# Shaping an antibody against a rhodanese domain

The surface this antibody Fv covers is a patch of helices and loops, where tyrosines lie among charged side chains. It belongs to a rhodanese domain-containing protein from Campylobacterota.

Target sequence: MFLKDEWTQEELFRNKKILEKEGIKVVVIDTILKPLETIETITYNPYEMNNYPKNTVFVFYCDTGKTTKERIGYYRKKFPNYKCVSLKGGRAYFRPNFQLSDDE

Starting design: VH: QITLKESGPTLVKPTQTLTLTCTFSGFSVTTPGIVASWIRQPPGKALEWLALITAKDVKINNPSLKSRLTVTKDTSKNQVVLTMTNMDPVDTATYYCARSYGELGFQYWGQGTLVTVSS VL: DIQMTQSPSSLSTSVGDRVTITCRASQGIFDALAWYQQKPGKAPKLLIYEASTLQSGVASRFSGSGSGTDFTFTISSLQPEDVATYFCQQSDDVPLTFGQGTKLEIK

Modelled complex:
């Protein structure tokens, strides 16, 4: 699960909830200057991203998820102290009204 | 509408300190994701990257110039400033400021300013 | 430091010809490579970034390819206004480094 190249939106919301309860930060990285609704995003800048706590998870998104998936190996090289994952479907397929089904 | 303009002296003597200012128009030096760099080009030679400063004030200098370089940002004037100590005739070059998003190449350049170092 | 080596250093060819310029990195840089055009007395102009992505407003006759250490820049049909020096730049690691350039002329 946490070792995957891609997370779906459901996996992002579930894993962020789980990991943040354990003190592990999950940061959604905007590579296209187009913020997502309903979740905080941080603009990509490799010179600034090394200041996050060790073991932070970076979740990268683009328009459709294709570019960030293709680049995941590069992000892991750039950020070796962090887990790097691509958001499947990117901004185009992001559902702002999504809710976790098992959050009862 | 986005422009960068270098300003500062065009002639300095050996051992003097050079101070160059890059003034940004049409965007803020604090715009998320942007990186401002100083780059120089000796006459007829390749470009050499000198230093960068990010929107969040992360600074990186070219290690080949050791501690001669200081780069700072003045957000109230929307400017980035380069200071280079102990100038030498080999430092004669056109000095550019340039802007990129992260590592994506420099989309915007100033016109450049020629700095001549001679006695 | 990552050294960038361009080939050829100069090239003279005819309007309408296909132009190819190569750039080699001293270590793998994935696709963190940009191509620039510089005319005498002017600042460089970004043409291509991420090895193959065309910058907005740049003519489609310009293209780039490659990954790792070997990169190619192509002008599909040379135009008179393309007379310039062309150079690559890696952005994989600091210090950022540039190729020494290829001077392109029309014979």
């Amino acid at each position: 699960m946490f070792l995957k190249d891609e997370w779906t939106q459901e996996e992002l919301f579930r894993n962020k909830k789980i990991l943040e309860k354990e003190g592990i930060k999950v940061v959604v990285i905007d590579t296209i200057l187009k913020p997502l609704e309903t979740i905080e995003t941080i603009t990509y800048n490799p010179y600034e991203m090394n200041n996050y706590p060790k073991n932070t998870v970076f979740v990268f998104y683009c328009d459709t998820g294709k570019t960030t998936k293709e680049r995941i190996g590069y992000y892991r090289k750039k950020f070796p102290n962090y887990k790097c994952v691509s958001l499947k479907g990117g901004r185009a397929y992001f559902r702002p009204n999504f809710q976790l089904s098992d959050d009862e | 509408q986005i422009t960068l303009k270098e300003s500062g002296p065009t002639l300095v003597k050996p051992t003097q300190t050079l101070t160059l200012t890059c003034t940004f128009s049409g965007f803020s030096v604090t715009t998320p994701g942007i990186v401002a760099s100083w780059i120089r080009q000796p006459p007829g030679k390749a470009l050499e990257w000198l230093a960068l400063i990010t929107a969040k004030d992360v600074k990186i200098n070219n290690p080949s110039l050791k501690s001669r370089l200081t780069v700072t940002k003045d957000t109230s004037k929307n400017q980035v400033v380069l200071t280079m100590t102990n100038m030498d005739p080999v430092d004669t070059a056109t000095y550019y400021c340039a802007r990129s998003y992260g590592e994506l190449g420099f989309q915007y350049w100033g016109q450049g300013t020629l700095v001549t170092v001679s006695s | 430091d990552i050294q960038m080596t361009q080939s050829p250093s100069s090239l003279s060819t005819s309007v309408g010809d296909r132009v190819t310029i190569t750039c080699r990195a001293s270590q793998g840089i994935f696709d963190a490579l940009a191509w620039y055009q510089q005319k005498p007395g002017k600042a460089p102009k970004l043409l291509i970034y991420e090895a193959s992505t065309l910058q907005s407003g740049v003519a489609s006759r310009f293209s780039g390819s490659g990954s790792g250490t070997d990169f190619t820049f192509t002008i599909s049909s040379l135009q008179p206004e393309d007379v310039a020096t062309y150079f690559c730049q890696q952005s994989d690691d600091v210090p950022l480094t540039f190729g020494q350039g290829t001077k392109l002329e029309i014979k």

Numbering runs sequentially along each chain, without an antibody numbering scheme. All structures and binding effects here are computed and await experimental confirmation.

## Round 1: light-chain Asp31Glu

Does a longer acid help in CDR-L1?

Prediction: Affinity is expected to stay about the same. Aspartate forms a salt bridge with target Arg71, whereas glutamate finds no lasting partner, suggesting that this bridge adds little. The start remains the working design.

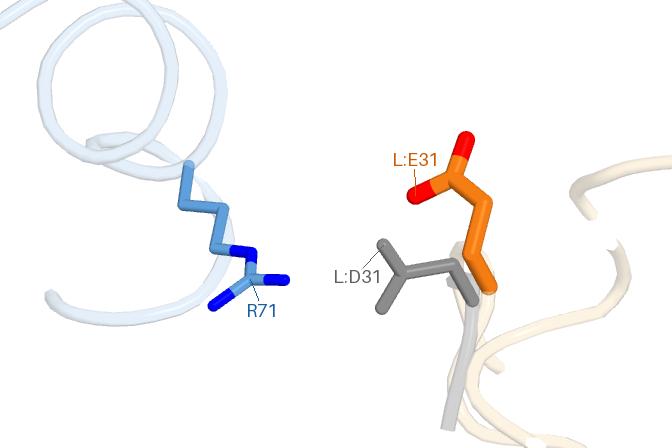
Light-chain Asp31Glu beside target Arg71, with the old side chain gray, the new one orange and the target blue. The close-ups each come from a single predicted structure, whose polar contacts are dashed; only those that persist from model to model count as bonds in the text.

## Round 2: heavy-chain Gly33Leu/Thr54Asn

What happens when CDR-H1 gains bulk and CDR-H2 an amide?

Prediction: Modelled binding is far weaker, and the pair is dropped. Gly33 grazes target Thr43, Tyr44 and Asn45, while Thr54 hydrogen-bonds to target Glu48. The variant cannot be placed reliably, so crowding and a lost bond are only possible explanations.

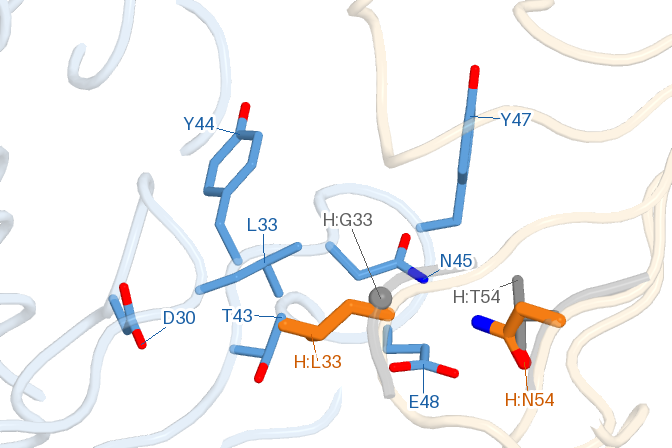
Heavy-chain Gly33Leu/Thr54Asn laid onto the earlier pose, near target Thr43, Tyr44, Asn45 and Glu48.

## Round 3: light-chain Asp31Phe

How does an aromatic ring compare with an acid here?

Prediction: The mutation is predicted to strengthen binding and enters the working design. Phenylalanine trades the salt bridge to target Arg71 for packing against both Arg71 and Tyr74. A ring plausibly suits the flat faces of arginine and tyrosine.

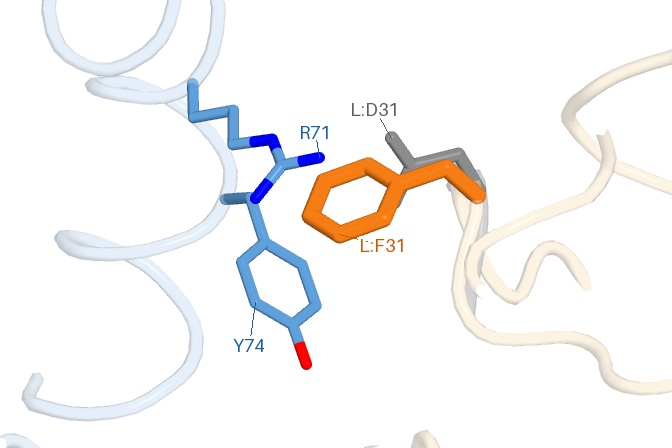
Light-chain Asp31Phe with target Arg71 and Tyr74.

## Round 4: light-chain Phe30Tyr/Asp92Ala

What if CDR-L1 gains a hydroxyl while CDR-L3 loses a charge?

Prediction: Predicted affinity holds level, and neither mutation is adopted. Either ring rests against target Gly73, Tyr74 and Lys77. Alanine keeps the hydrogen bond to target Lys78, which comes from the binder's backbone.

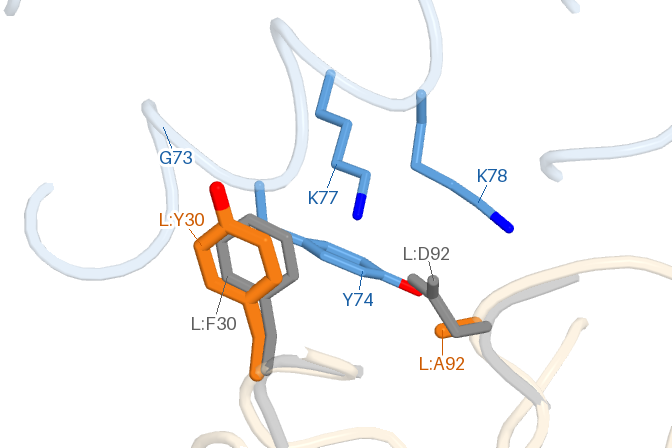
Light-chain Phe30Tyr/Asp92Ala with target Gly73, Tyr74, Lys77 and Lys78.

## Round 5: heavy-chain Gly33Ser/Gly102Ala

What comes of giving two loop glycines small side chains?

Prediction: The pair performs much like the working design in silico and is set aside. Where the glycines only skim the surface, serine meets target Thr43 and hydrogen-bonds to the Tyr44 backbone, and alanine leans on Tyr44. However, heavy-chain Glu103 loses its packing with target Tyr74 and its salt bridge to Lys78, perhaps offsetting those gains.

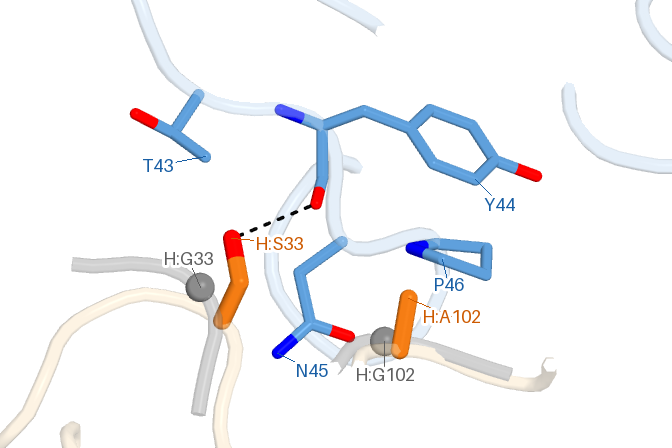
Heavy-chain Gly33Ser/Gly102Ala with target Thr43, Tyr44, Asn45 and Pro46.

## Round 6: light-chain Glu50Gln

Does swapping this CDR-L2 acid for its amide matter?

Prediction: The modelled interface deteriorates sharply, so glutamate stays. The salt bridge to target Arg71 becomes a backbone hydrogen bond. Farther away, heavy-chain Val58 loses its packing with target Glu48, and heavy-chain Glu103 loses contacts with target Tyr44 and Tyr74, suggesting a wider rearrangement.

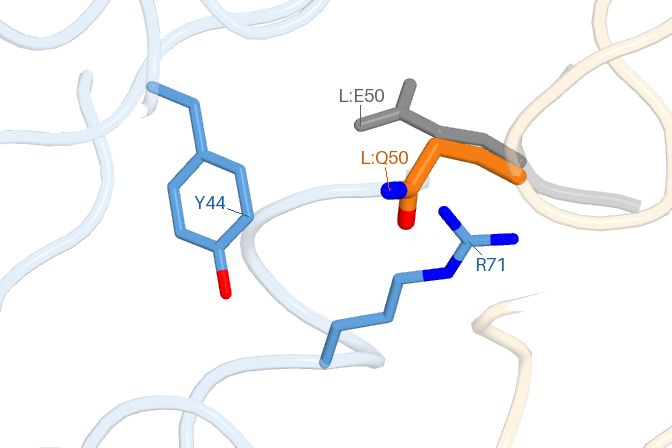
Light-chain Glu50Gln with target Tyr44 and Arg71, the old binder laid onto the new pose.

## Round 7: heavy-chain Val58Leu

How does a longer hydrophobic side chain fare in CDR-H2?

Prediction: This variant is expected to be a weaker binder, and valine is retained. Valine lies against target Glu48, and leucine reaches Tyr47 as well. The added contact does not explain the decline.

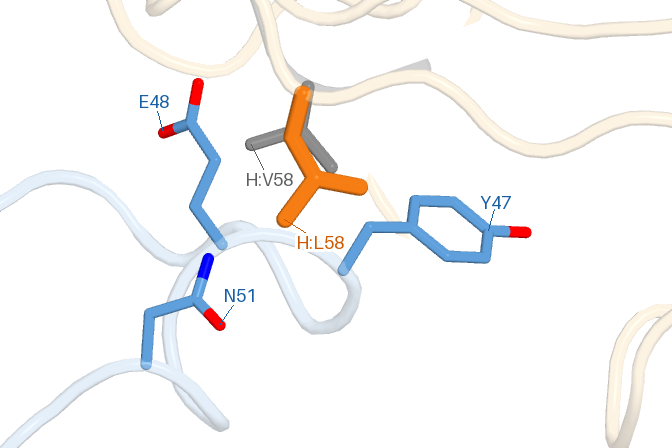
Heavy-chain Val58Leu with target Tyr47, Glu48 and Asn51.

## Round 8: heavy-chain Gln107Met/light-chain Phe31Asp

What if aspartate returns alongside a methionine in CDR-H3?

Prediction: Predicted affinity is lower, and the working design stands. Neither residue at heavy-chain 107 steadily engages the target. Asp31 recovers the bridge to target Arg71 but gives up packing against Arg71 and Tyr74, the likelier cause given round 3.

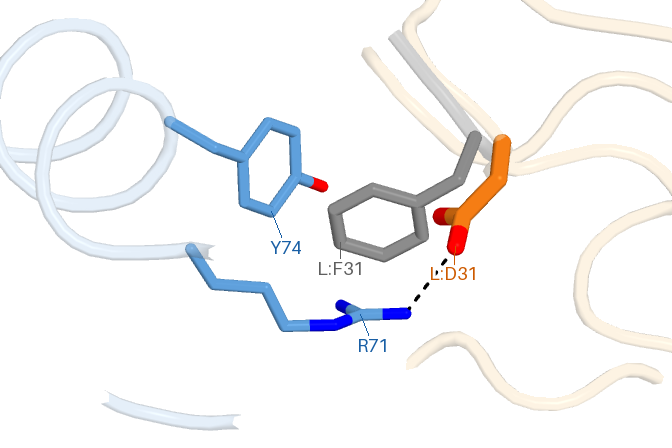
Light-chain Phe31Asp with target Arg71 and Tyr74.

## Round 9: heavy-chain Ile34Leu/light-chain Phe30Tyr

What do conservative changes in CDR-H1 and CDR-L1 do together?

Prediction: The modelled interface improves, and both are carried forward. Leucine, like isoleucine, only brushes target Asn45, while tyrosine keeps the ring against target Tyr74 and Lys77. Elsewhere, heavy-chain Thr54 and light-chain Val94 now meet target Tyr47. The binder may sit more snugly, but neither mutation can be credited alone.

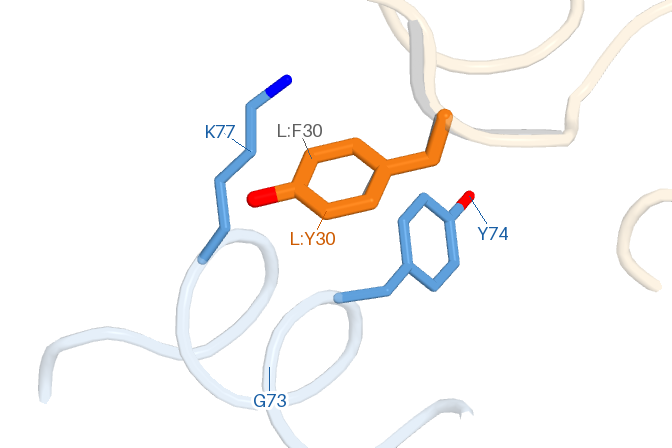
Light-chain Phe30Tyr with target Gly73, Tyr74 and Lys77.

## Round 10: heavy-chain Glu103Ala/light-chain Phe31Asp

What follows from removing an acid in CDR-H3 and restoring one in CDR-L1?

Prediction: The pair is predicted to weaken binding greatly and is discarded. Glu103 hydrogen-bonds to and lies against target Tyr44 and Tyr74, whereas alanine meets only Pro46. Asp31 again replaces ring packing with a bridge to target Arg71. Both mutations remove contacts with target Tyr74, so their costs may compound.

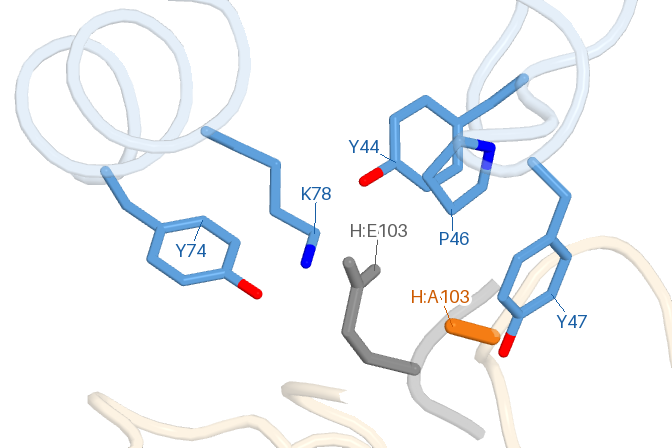
Heavy-chain Glu103Ala with target Tyr44, Pro46 and Tyr74.

## Round 11: heavy-chain Glu103Asp

How does the same charge behave on a shorter side chain?

Prediction: Aspartate underperforms in silico, so Glu103 remains. Aspartate contacts target Pro46 and Tyr47 and pairs with Lys78, but lacks the hydrogen bonds to Tyr44 and Tyr74. Charge alone seems insufficient without glutamate's reach.

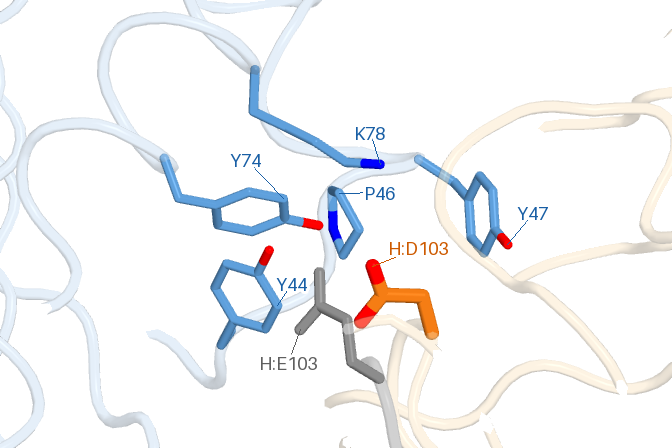
Heavy-chain Glu103Asp with target Tyr44, Tyr74 and Lys78, the old binder laid onto the new pose.

## Round 12: light-chain Glu50Val/Leu96Ile

What about branched hydrophobic side chains in CDR-L2 and CDR-L3?

Prediction: Expected affinity is essentially unchanged, and the pair is not kept. Valine forfeits the salt bridge and scarcely reaches target Arg71, while either residue at 96 just grazes target Tyr47. Losing this bridge therefore seems unlikely to explain round 6 by itself.

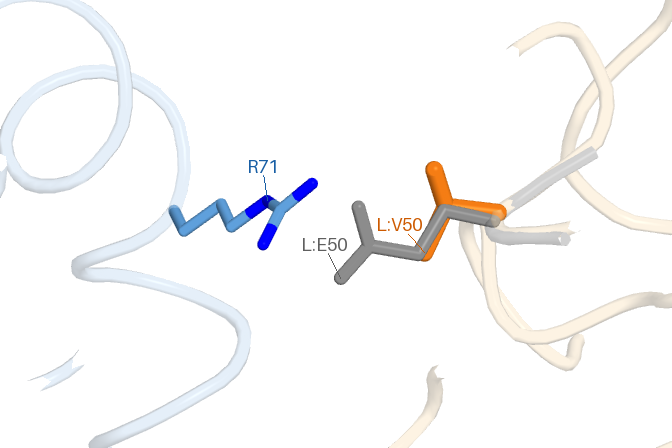
Light-chain Glu50Val with target Arg71.

## Round 13: light-chain Thr53Asn/Asp92Ala

How does Ala92 fare with a new partner in CDR-L2?

Prediction: Predicted affinity is higher, and both mutations join the working design. Position 53 has no stable target contact before or after. Alanine sheds a salt bridge to target Lys77 but keeps its backbone bond to Lys78. Heavy-chain Tyr101 gains a hydrogen bond to the backbone of target Thr31, which may help, though the local contacts do not explain the gain.

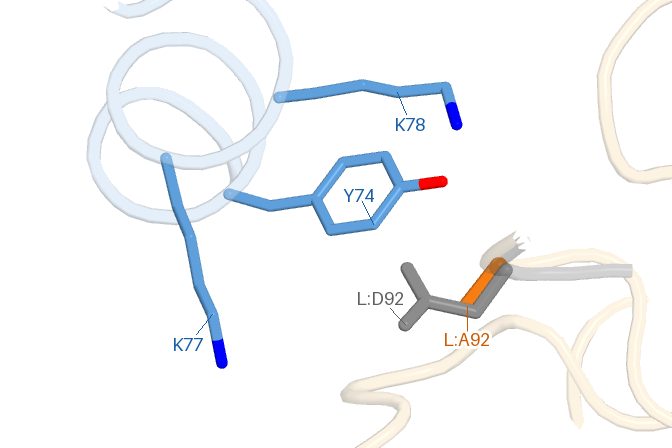
Light-chain Asp92Ala with target Tyr74, Lys77 and Lys78.

## Round 14: heavy-chain Gly33Tyr

What does a ring do in place of this CDR-H1 glycine?

Prediction: Tyrosine is predicted to weaken binding, and glycine stays. Glycine's faint contacts give way to packing against target Leu33 and Thr43. Meanwhile, heavy-chain Pro32, Thr54 and Tyr101 lose contacts with target Thr43, Tyr47 and Asp30, respectively. The ring seems to displace its neighbours.

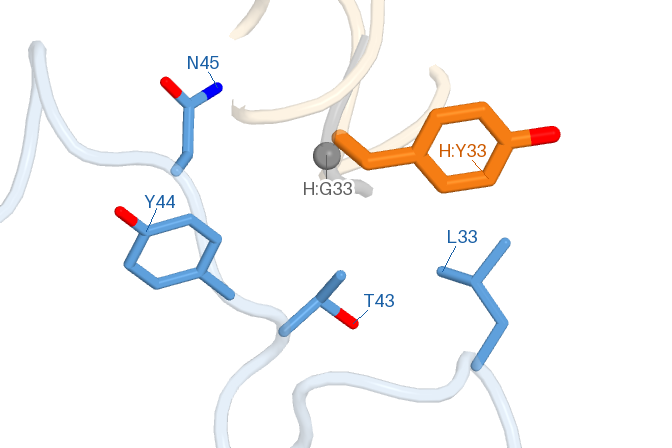
Heavy-chain Gly33Tyr with target Leu33, Thr43, Tyr44 and Asn45.

## Round 15: light-chain Tyr30Phe/Phe31Asp

How does the original CDR-L1 perform in this background?

Prediction: It underperforms in silico and is not restored. The ring at 30 shifts from target Tyr74 and Lys77 to Arg71 and Tyr74, while Asp31 swaps packing for the Arg71 bridge. Losing Phe31 probably contributes, in line with round 3.

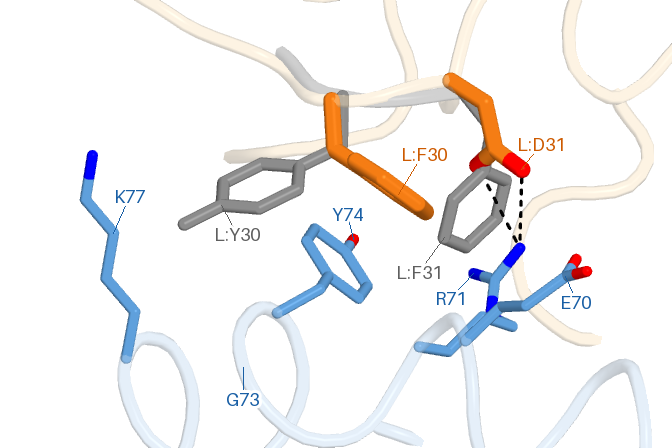
Light-chain Tyr30Phe/Phe31Asp with target Arg71, Tyr74 and Lys77.

## Round 16: light-chain Val94Trp

What does a large aromatic side chain bring to CDR-L3?

Prediction: The modelled interface deteriorates, so valine is kept. Both residues rest against target Tyr47. Heavy-chain Gly33 gains a backbone bond to target Asn45, but heavy-chain Tyr101 loses its bond to target Thr31, hinting that the bulk shifts the binder.

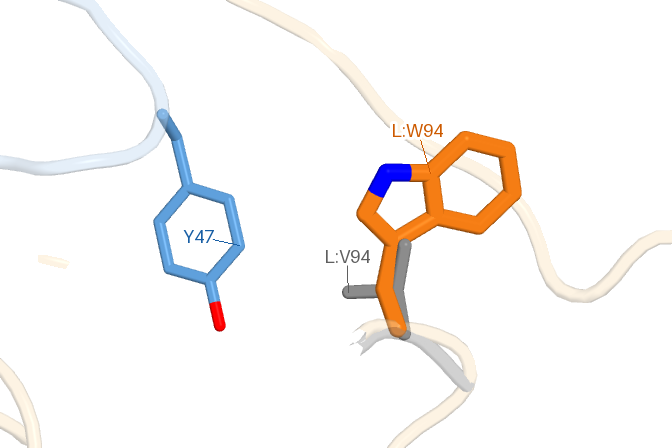
Light-chain Val94Trp with target Tyr47.

## Round 17: light-chain Gly28Asp

Does an added negative charge in CDR-L1 make a difference?

Prediction: Computed binding is about the same, leaving the working design unchanged. Like glycine, aspartate hardly reaches target Lys77, and no salt bridge forms.

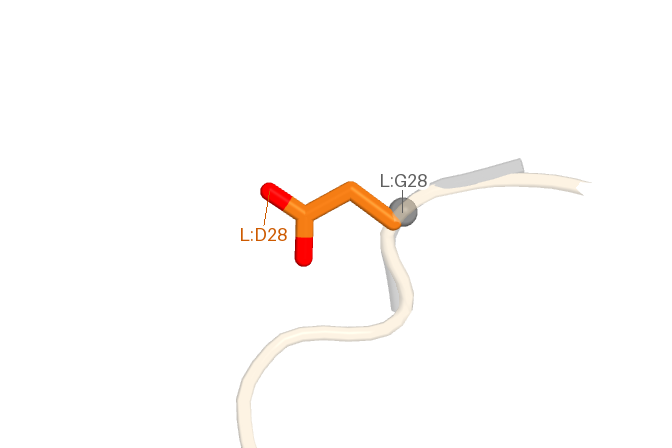
Light-chain Gly28Asp, with no target residue close enough to draw.

## What this target wants from a binder

The best design comes from round 13 and is expected to be a far stronger binder than the start, with a confidently modelled interface. It carries heavy-chain Ile34Leu and light-chain Phe30Tyr/Asp31Phe/Thr53Asn/Asp92Ala.

Final design: VH: QITLKESGPTLVKPTQTLTLTCTFSGFSVTTPGLVASWIRQPPGKALEWLALITAKDVKINNPSLKSRLTVTKDTSKNQVVLTMTNMDPVDTATYYCARSYGELGFQYWGQGTLVTVSS VL: DIQMTQSPSSLSTSVGDRVTITCRASQGIYFALAWYQQKPGKAPKLLIYEASNLQSGVASRFSGSGSGTDFTFTISSLQPEDVATYFCQQSADVPLTFGQGTKLEIK

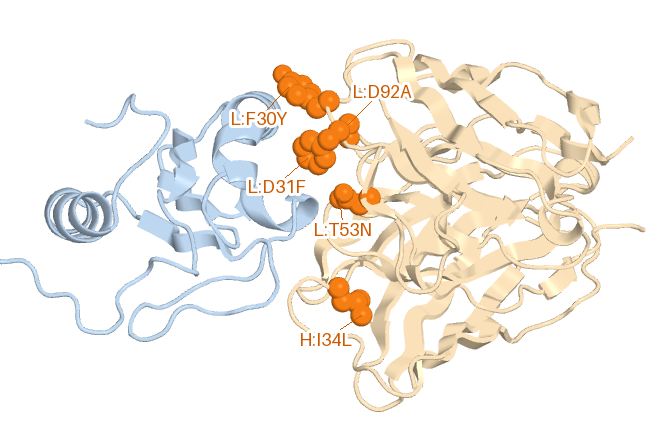
The final complex, with the target pale blue, the binder pale orange and side chains that differ from the start as orange spheres.

The predictions favor aromatic rings at light-chain 30 and 31, covering target Arg71, Tyr74 and Lys77. At heavy-chain 103 they favor glutamate, long enough to hydrogen-bond to target Tyr44 and Tyr74, while heavy-chain Tyr101 bonds to the target backbone at Asp30 and Thr31.

Around target Tyr47 and Glu48, the preferred model uses aliphatic side chains and the hydroxyl of heavy-chain Thr54. Valine beats the larger residues tried at heavy-chain 58 and light-chain 94. Light-chain 92 bonds through its backbone and appears to need no charge.

The predictions argue against bulk at heavy-chain 33, a shorter side chain at heavy-chain 103, an acid at light-chain 31 and glutamine at light-chain 50. On this surface, they favor side chains that fit while preserving their neighbours' contacts.